The target is the DUF6950 domain-containing protein from Paracoccaceae; the sequence shown may be only one domain of it.

Target sequence: MSSAEIDALKAHWRSSRFEWGGANCALSVCDYVRDRTGVDPAAPWRGAYSDEDSARAILDAHGGLLGLFRYGMEQAGFPEGEAIAGRPVVARVFGVEAAGVCAGPRQIFRTERGVLEMRAEVLGAWIV

Starting binder, a 69-residue minibinder: MKELEKIIEEIKEKFPDPLIMAGVKAPLEGKDVILYNDGDFAKFLRELSKKYPDSEYLKKLLKIVKEAN

This is the structural model for those sequences.
């Protein structure tokens, strides 16, 4: 993944309105993977929740965000691998798990108002 | 510690997203961070700077924020 492609993703996430009540960083990363590959790693759980309680239930059933991503990526056929630029990641950000995309030494995460770019402990990364 | 805590609580009340707040708190831990936010966020920080004109924290935070247009 070139630095220009990472810059394009950042620009897209900066300009797009983040939907209240659900969409979050996980679906934004899965949208990115689907747009890039044609395969949606969120297919097993996209649209399976409609509120905070049902979303929490799905996360709990899979052992949190890392587990949910491992399940979805396995179903989509994307093996776990090294965190290099362009690969989706689940990372720890101030004690919480968040989905993002590796941008080299830092990860990028979609937020309600734009993008957070920072170094974070990568818990899992996928070859897509 | 009261002024810093007040500033952080004011930001959190307006922008409660945990990932935004991670970026807001990152300068306190010396972490390398860039926070790309919309104009409403930047405007709010500039208003806070007027309310707390001597805050070194807010000066630092404003340097790490990049506005989207």
């Amino acid at each position: 993944m070139s630095s220009a492609e990472i810059d394009a993703l950042k620009a897209h996430w900066r300009s797009s309105r983040f939907e209240w009540g659900g969409a979050n960083c996980a679906l934004s990363v899965c949208d990115y993977v689907r747009d890039r590959t044609g395969v949606d790693p969120a297919a097993p759980w996209r649209g399976a929740y409609s509120d905070e309680d049902s979303a929490r239930a799905i996360l709990d059933a899979h052992g949190g965000l890392l587990g949910l991503f491992r399940y979805g990526m396995e179903q989509a056929g994307f093996p776990e691998g090294e965190a290099i630029a362009g690969r989706p990641v689940v990372a720890r950000v101030f004690g919480v798990e968040a989905a993002g995309v590796c941008a080299g030494p830092r990860q990028i995460f979609r937020t309600e108002r734009g993008v957070l770019e920072m170094r974070a402990e990568v818990l899992g990364a996928w070859i897509v | 510690m009261k002024e810093l805590e007040k500033i952080i609580e004011e930001i959190k009340e307006k922008f409660p997203d945990p990932l935004i707040m991670a970026g807001v708190k990152a300068p306190l831990e010396g972490k390398d961070v860039i926070l790309y936010n919309d104009g409403d966020f930047a405007k709010f920080l500039r208003e806070l700077s007027k309310k707390y004109p001597d805050s070194e924290y807010l000066k630092k935070l404003l340097k790490i924020v990049k506005e989207a247009n």

Structures and outcomes alike are computed: the verdicts reflect how good each interface was predicted to be, and no experiment stands behind them.

## Round 1: F15Y + L19Y + E29L + D38L

This round changed a loop residue, two helix 2 residues and a second loop residue. The set was predicted to bind far more weakly than the starting design, which stayed the baseline. Before the edits, the binder's Phe15 packed against target Arg113, Leu19 filled a pocket formed by Cys25, Val93, Ala98, Thr111 and Leu116, Glu29 lay against Phe94, and Asp38 formed a salt bridge and a backbone pairing with Arg113. The variant could not be placed reliably, so its new contacts are unknown. Losing the negative charge of Asp38 opposite Arg113 may have hurt, but the four edits can't be separated.

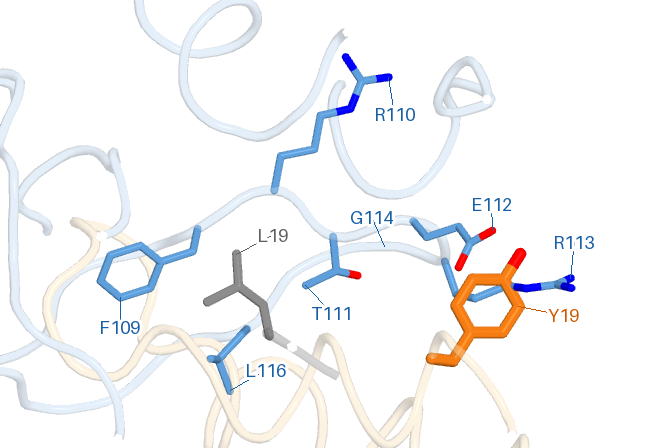
Close-up of L19Y laid onto the earlier design's pose, near target Phe109, Thr111 and Leu116; old side chain gray, new one orange, target residues blue. These views use one predicted model apiece and draw its polar contacts as dashes; the text goes by what most predictions agree on, which may be fewer bonds.

## Round 2: K25L

One helix 2 residue changed here. The edit was computed to be favorable, and K25L was carried into the baseline. Lys25 had made only marginal contact with target Phe94. Leu25 packed against that ring, and the binder's neighboring Ala26 began to touch it too. A greasy side chain probably suits an aromatic surface better than a charged lysine does.

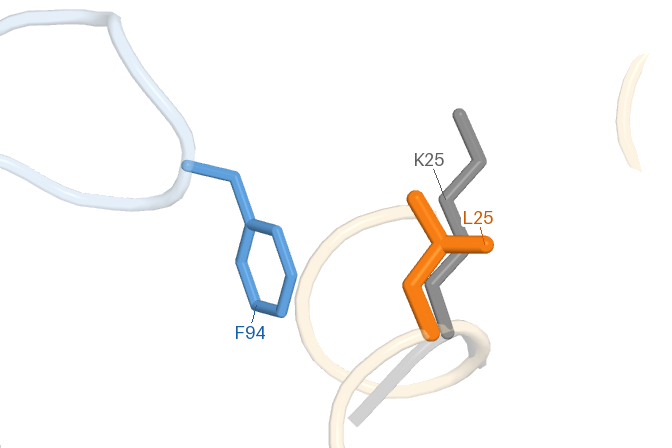
Close-up of K25L beside target Phe94.

## Round 3: F15E + A22D + D32Y + L35I

These edits fell in two loops, helix 2 and strand 1. Together they were predicted to bind much more weakly, and the baseline stood. In it, Phe15 packed on target Arg113, Ala22 on Phe94 and Leu35 on Leu116, while Asp32 formed a salt bridge with Arg106. No trustworthy pose came back for the variant. Tyrosine at 32 can't replace the charge pairing with Arg106, which is one likely cost among four edits.

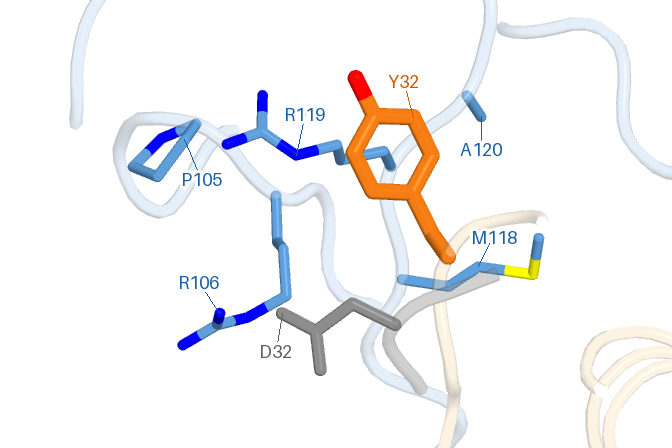
Close-up of D32Y laid onto the earlier design's pose, near target Arg106, Met118 and Arg119.

## Round 4: D17N + L19E + E29Q + E67P

This set touched a loop, helix 2 twice, and strand 2. It was computed to be strongly unfavorable, leaving the baseline unchanged. The Asp17 side chain had hydrogen-bonded to the backbone of target Glu112, despite the like charge nearby. Leu19 sat in its pocket, Glu29 rested on Phe94, and the backbone of Glu67 hydrogen-bonded to Arg14. The model found no dependable placement for the variant. A charged glutamate in the mostly greasy pocket around Leu19 is a plausible problem, though the round doesn't isolate it.

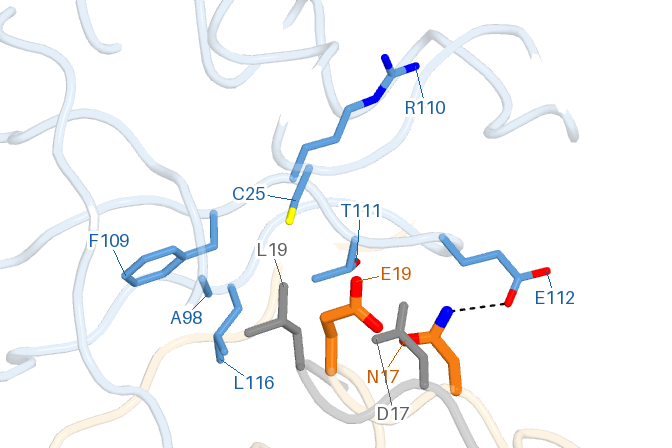
Close-up of L19E and D17N, near target Cys25, Ala98, Glu112 and Leu116.

## Round 5: L19I + I20V + A26E + Y36Q

Three helix 2 residues and one in strand 1 were replaced. The combination was predicted to bind far more weakly, so nothing was carried forward. Leu19 had occupied its pocket, Ile20 had packed on target Thr111 and Arg113, and Ala26 on Phe94. Tyr36 had packed on Arg14 and Val115 and paired with Val115 through the backbone. The variant's pose was too uncertain to read. Glutamate at 26 would set a charge against the Phe94 ring, a possible contributor.

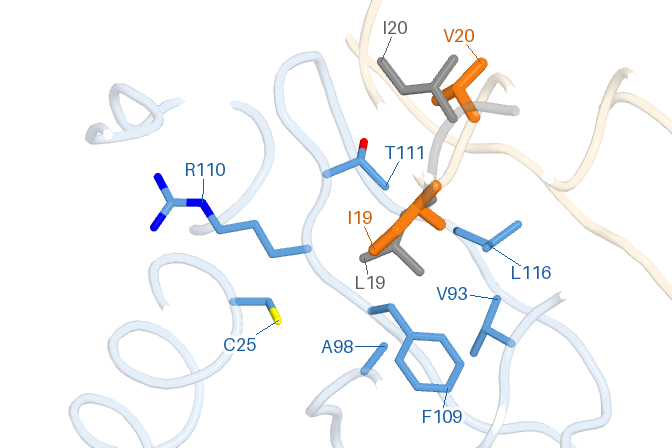
Close-up of L19I and I20V, near target Val93, Ala98, Thr111 and Leu116.

## Round 6: E29R + L35M + E56K + A68V

The edits lay in helix 2, strand 1, helix 4 and the C-terminal loop. As a group they were computed to be favorable, and all four joined the baseline. Arg29 still packed on target Phe94, as Glu29 had. Met35 touched Val115 and Leu116 only lightly, where Leu35 had packed on Leu116. Position 56 had no steady contact before or after, and Val68 lost even the slight contact Ala68 had with Arg14. Elsewhere, Lys31 gained packing on Met118, while the Glu67 backbone lost its hydrogen bond to Arg14. These mixed changes don't explain the gain or show which edit earned it.

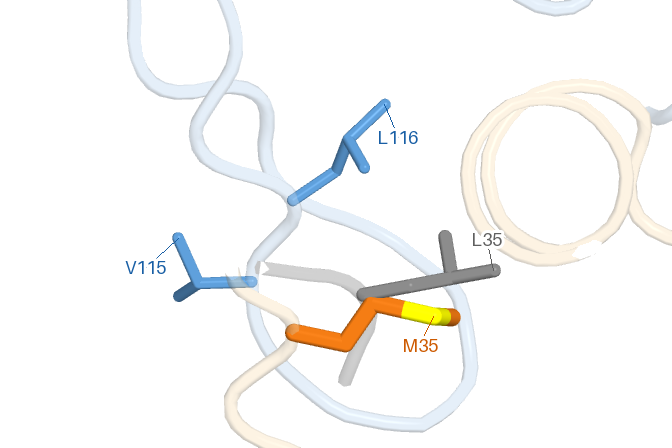
Close-up of L35M, near target Val115 and Leu116.

## Round 7: Y36E

This was a single swap in strand 1. It was predicted to bind about as tightly as the baseline, which was kept without it. Tyr36 had packed on target Val115 and hydrogen-bonded to Glu117. Glu36 instead formed salt bridges with Lys10 and Arg14, and the backbone pairing with Val115 survived. The new charge also lay close to Glu117, so attraction and repulsion may roughly have cancelled.

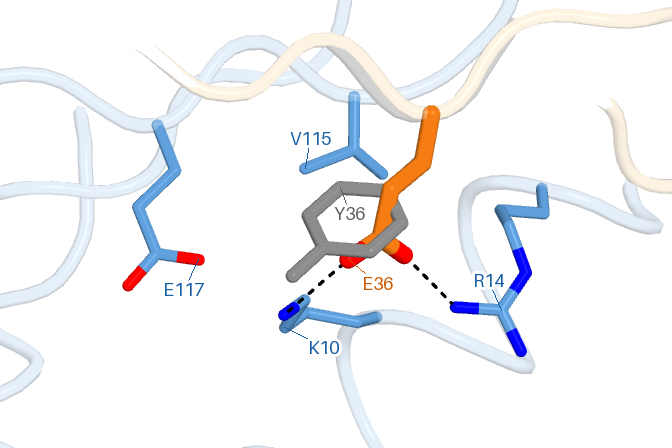
Close-up of Y36E with the old binder laid onto the new pose, near target Lys10, Arg14, Val115 and Glu117.

## Round 8: L19T

Only the helix 2 residue Leu19 changed. The edit was computed to be strongly unfavorable, and the baseline remained. Leu19 had packed on target Cys25, Val93, Ala98, Thr111 and Leu116; with Thr19 the model no longer settled on a pose. Threonine is smaller and more polar, so it probably fills this pocket poorly. With no other edit present, the loss belongs to this position.

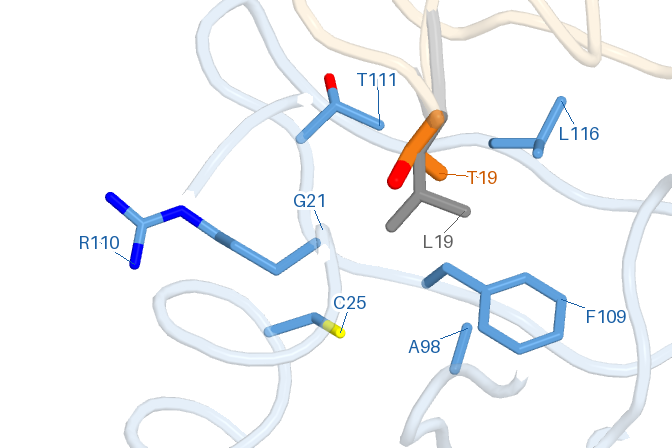
Close-up of L19T laid onto the earlier design's pose, near target Cys25, Ala98, Thr111 and Leu116.

## Round 9: P16N + A26V + R29H + K31R

Two loop residues and two in helix 2 changed together. The set was predicted to bind much more weakly, and none of it was kept. Pro16 had no steady target contact. Ala26 and Arg29 had both packed on target Phe94, and Lys31 on Met118. The variant had no reliable pose. Since most of these swaps were mild in charge and size, the contacts don't say which one did the damage.

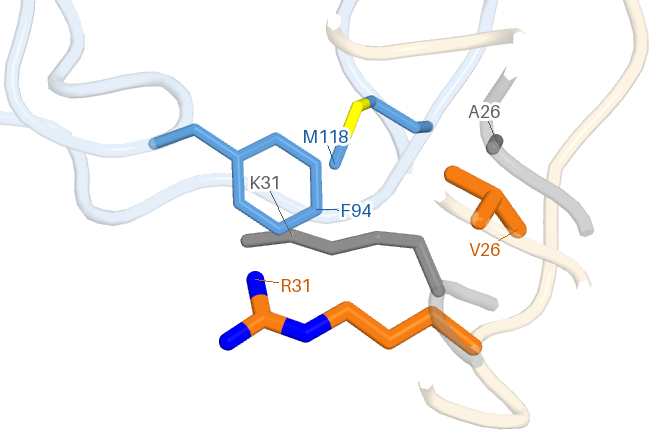
Close-up of K31R and A26V, near target Phe94 and Met118.

## Round 10: I34L

A strand 1 residue was exchanged for one of the same size. The edit was computed to be unfavorable, so Ile34 stayed. The backbone pairing with target Glu117 held, and Leu34 also packed on that residue, but the binder's Lys31 lost its packing on Met118. Greasy contact with a charged glutamate probably offered little in return.

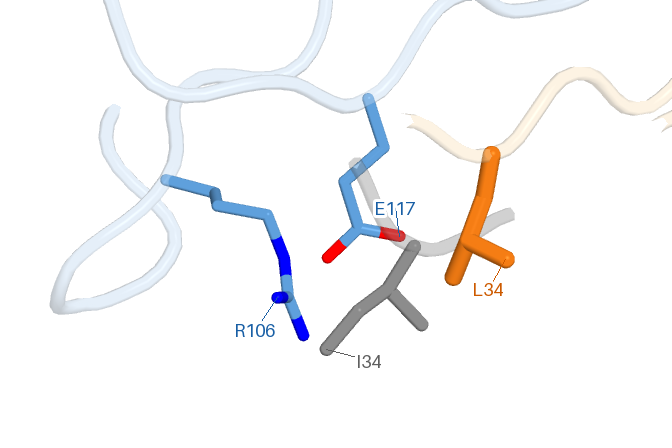
Close-up of I34L, near target Arg106 and Glu117.

## Round 11: N37D

This edit put a negative charge into strand 1. It was predicted to bind about as tightly as the baseline, and it was not carried forward. Asn37 had packed on target Arg113; Asp37 made only light contact with Arg113 and Arg14, while Leu19 picked up packing on Phe109. Opposite charge near two arginines may have made up for the thinner packing.

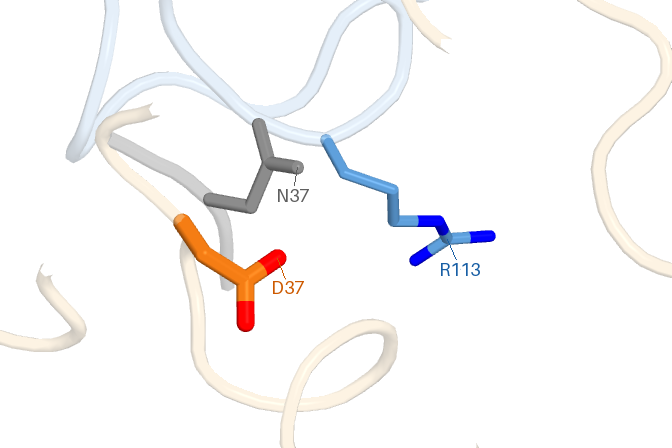
Close-up of N37D with the old binder laid onto the new pose, near target Arg113.

## Round 12: P18E + I20V + D32Y + D38E

Two helix 2 residues and two loop residues were altered. The group was computed to be strongly unfavorable, and the baseline held. Pro18 had no steady contact, and Ile20 had packed on target Thr111 and Arg113. Asp32 had been paired with Arg106, and Asp38 with Arg113 through both a salt bridge and the backbone. The variant could not be positioned with confidence. D32Y again removed the charge opposite Arg106, a likely but unproven part of the loss.

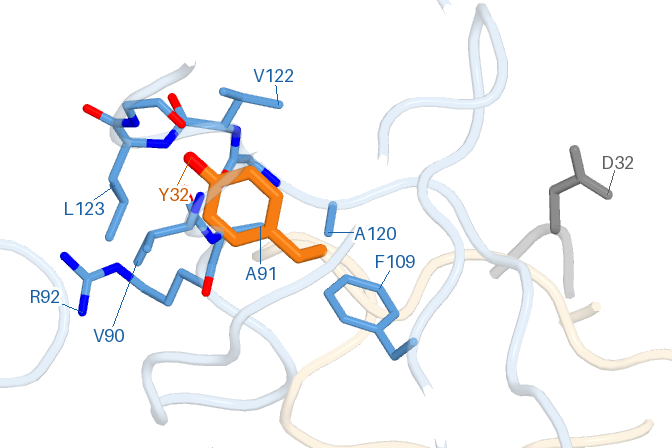
Close-up of D32Y laid onto the earlier design's pose, near target Arg92, Phe109, Ala120 and Glu121.

## Round 13: P18N + L19M + D32E + N37V

The edits covered helix 2, a loop and strand 1. Together they were predicted to bind more weakly, and the baseline was unchanged. This time the pose was readable. Met19 kept target Val93, Ala98 and Thr111 and gained Phe109, but lost Cys25 and Leu116. Glu32 no longer bridged to Arg106, and Val37 touched Arg113 only lightly. Position 18 stayed without steady contact. Asp17, Ile20 and Leu25 also lost contacts with Glu112, Thr111 and Phe94 respectively. The broad loosening fits the result, but no single edit can be blamed.

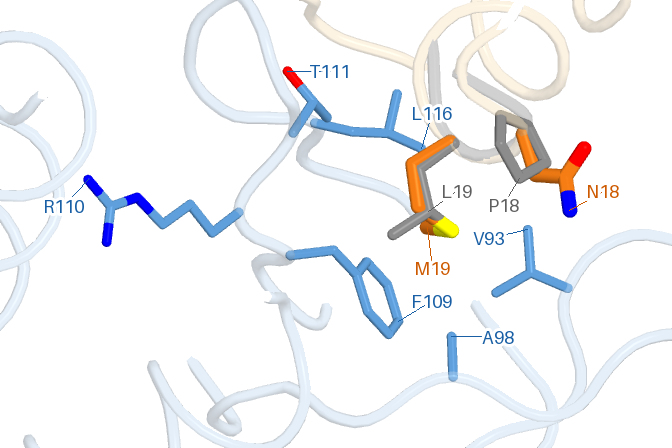
Close-up of L19M and P18N with the old binder laid onto the new pose, near target Val93, Ala98, Phe109 and Thr111.

## Round 14: P16F

A loop proline became a large aromatic residue. The edit was computed to be unfavorable, and Pro16 was retained. Pro16 had made no steady contact; Phe16 only grazed target Glu112, and Leu25 lost its packing on Phe94. A greasy ring probably gains little beside an acidic residue.

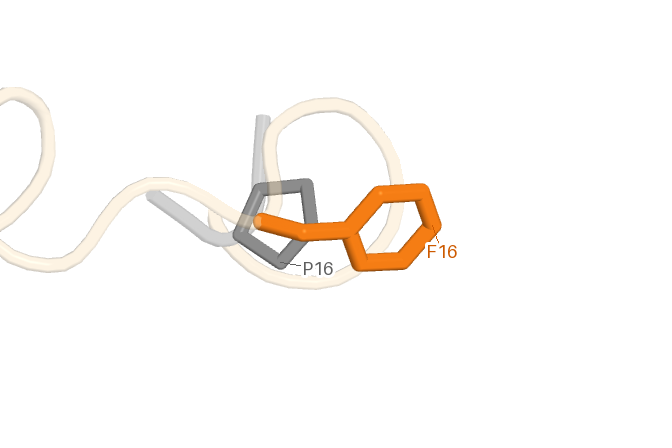
Close-up of P16F with the old binder laid onto the new pose; no target residue is close enough to be drawn.

## Round 15: K31E

One loop residue switched from positive to negative. The edit was predicted to bind more tightly, and K31E entered the baseline. Lys31 had packed on target Met118, whereas Glu31 made only slight contact with Met118 and Phe94. The gain belongs to this edit, but the listed contacts don't explain it.

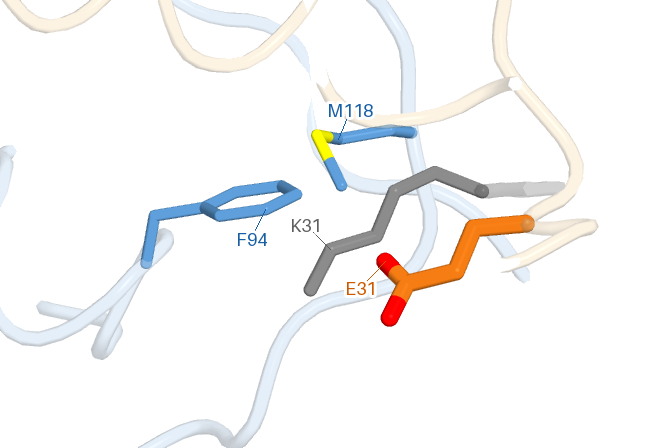
Close-up of K31E, near target Phe94 and Met118.

## Round 16: I34T + Y36E + K43S + L62R

Two strand 1 residues changed, along with one each in helices 3 and 4. The set was computed to be favorable, and all four edits were carried forward. Thr34 kept the backbone pairing with target Glu117. Glu36 replaced Tyr36's packing on Lys10, Arg14 and Val115 with salt bridges to Lys10 and Arg14, keeping the backbone pairing with Val115. Positions 43 and 62 had no steady contact before or after. The new charge pairs may have helped, but Y36E alone had made no difference on an earlier baseline, so the credit stays shared.

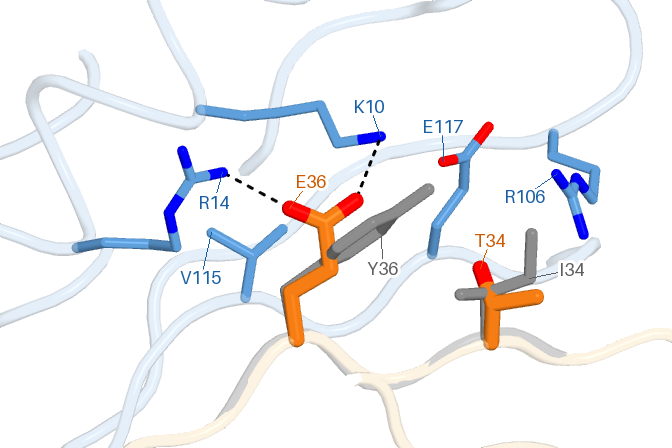
Close-up of Y36E and I34T, near target Lys10, Arg14, Val115 and Glu117.

## Round 17: L19Q + A22E + L25K + E36S

Three helix 2 residues and one in strand 1 were replaced. The combination was predicted to bind far more weakly, and the baseline stood. It had Leu19 in its pocket, Ala22 and Leu25 on target Phe94, and Glu36 bridging to Lys10 and Arg14. No dependable pose emerged for the variant. Polar or charged side chains on greasy surfaces probably contributed, though the edits weren't tested apart.

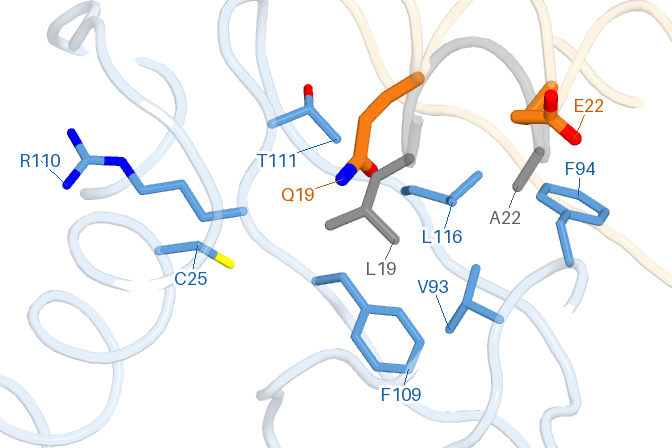
Close-up of L19Q and A22E, near target Cys25, Val93, Phe94 and Leu116.

## The best design

The overall best was the design from round 16, predicted to bind much more tightly than the starting design.

Final binder: MKELEKIIEEIKEKFPDPLIMAGVLAPLRGEDVTMENDGDFASFLRELSKKYPDSKYLKKLRKIVKEVN

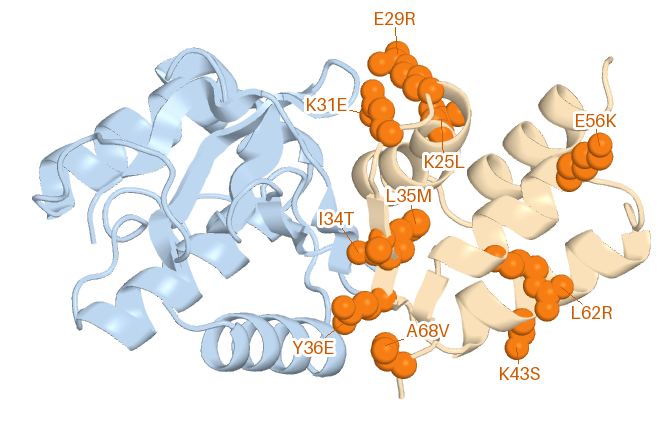
The whole final complex, target pale blue and binder pale orange, with side chains that differ from the start as orange spheres.

## What this target wants from a binder

The predictions favor a leucine at position 19, in the pocket of Cys25, Val93, Ala98, Thr111 and Leu116. All six replacements tried there sat in losing designs, and threonine lost on its own.

Around target Phe94, they favor leucine at 25, an isolated gain over lysine. Small alanines at 22 and 26 fit the same surface; acidic swaps at both, and valine at 26, appeared only in failed sets. Arg29 arrived in a favorable set, so its own share is unknown.

The target's basic residues call for acidic partners: Asp32 for Arg106, and Asp38 and Asp40 for Arg113. Changes at 32 and 38 appeared only in losing combinations, even when glutamate kept the charge, and 40 was never tested. Glu36 can pair with Lys10 and Arg14, but was neutral alone. Glu31 was favorable by itself, for reasons the contacts leave open.

Along strand 1, the backbone pairings with Val115 and Glu117 are worth preserving. Thr34 came with a favorable set, while leucine there was unfavorable alone. What to avoid, on these predictions, is polar or charged groups in the Leu19 pocket, loss of the acidic residues facing arginines, and a bulky ring at Pro16.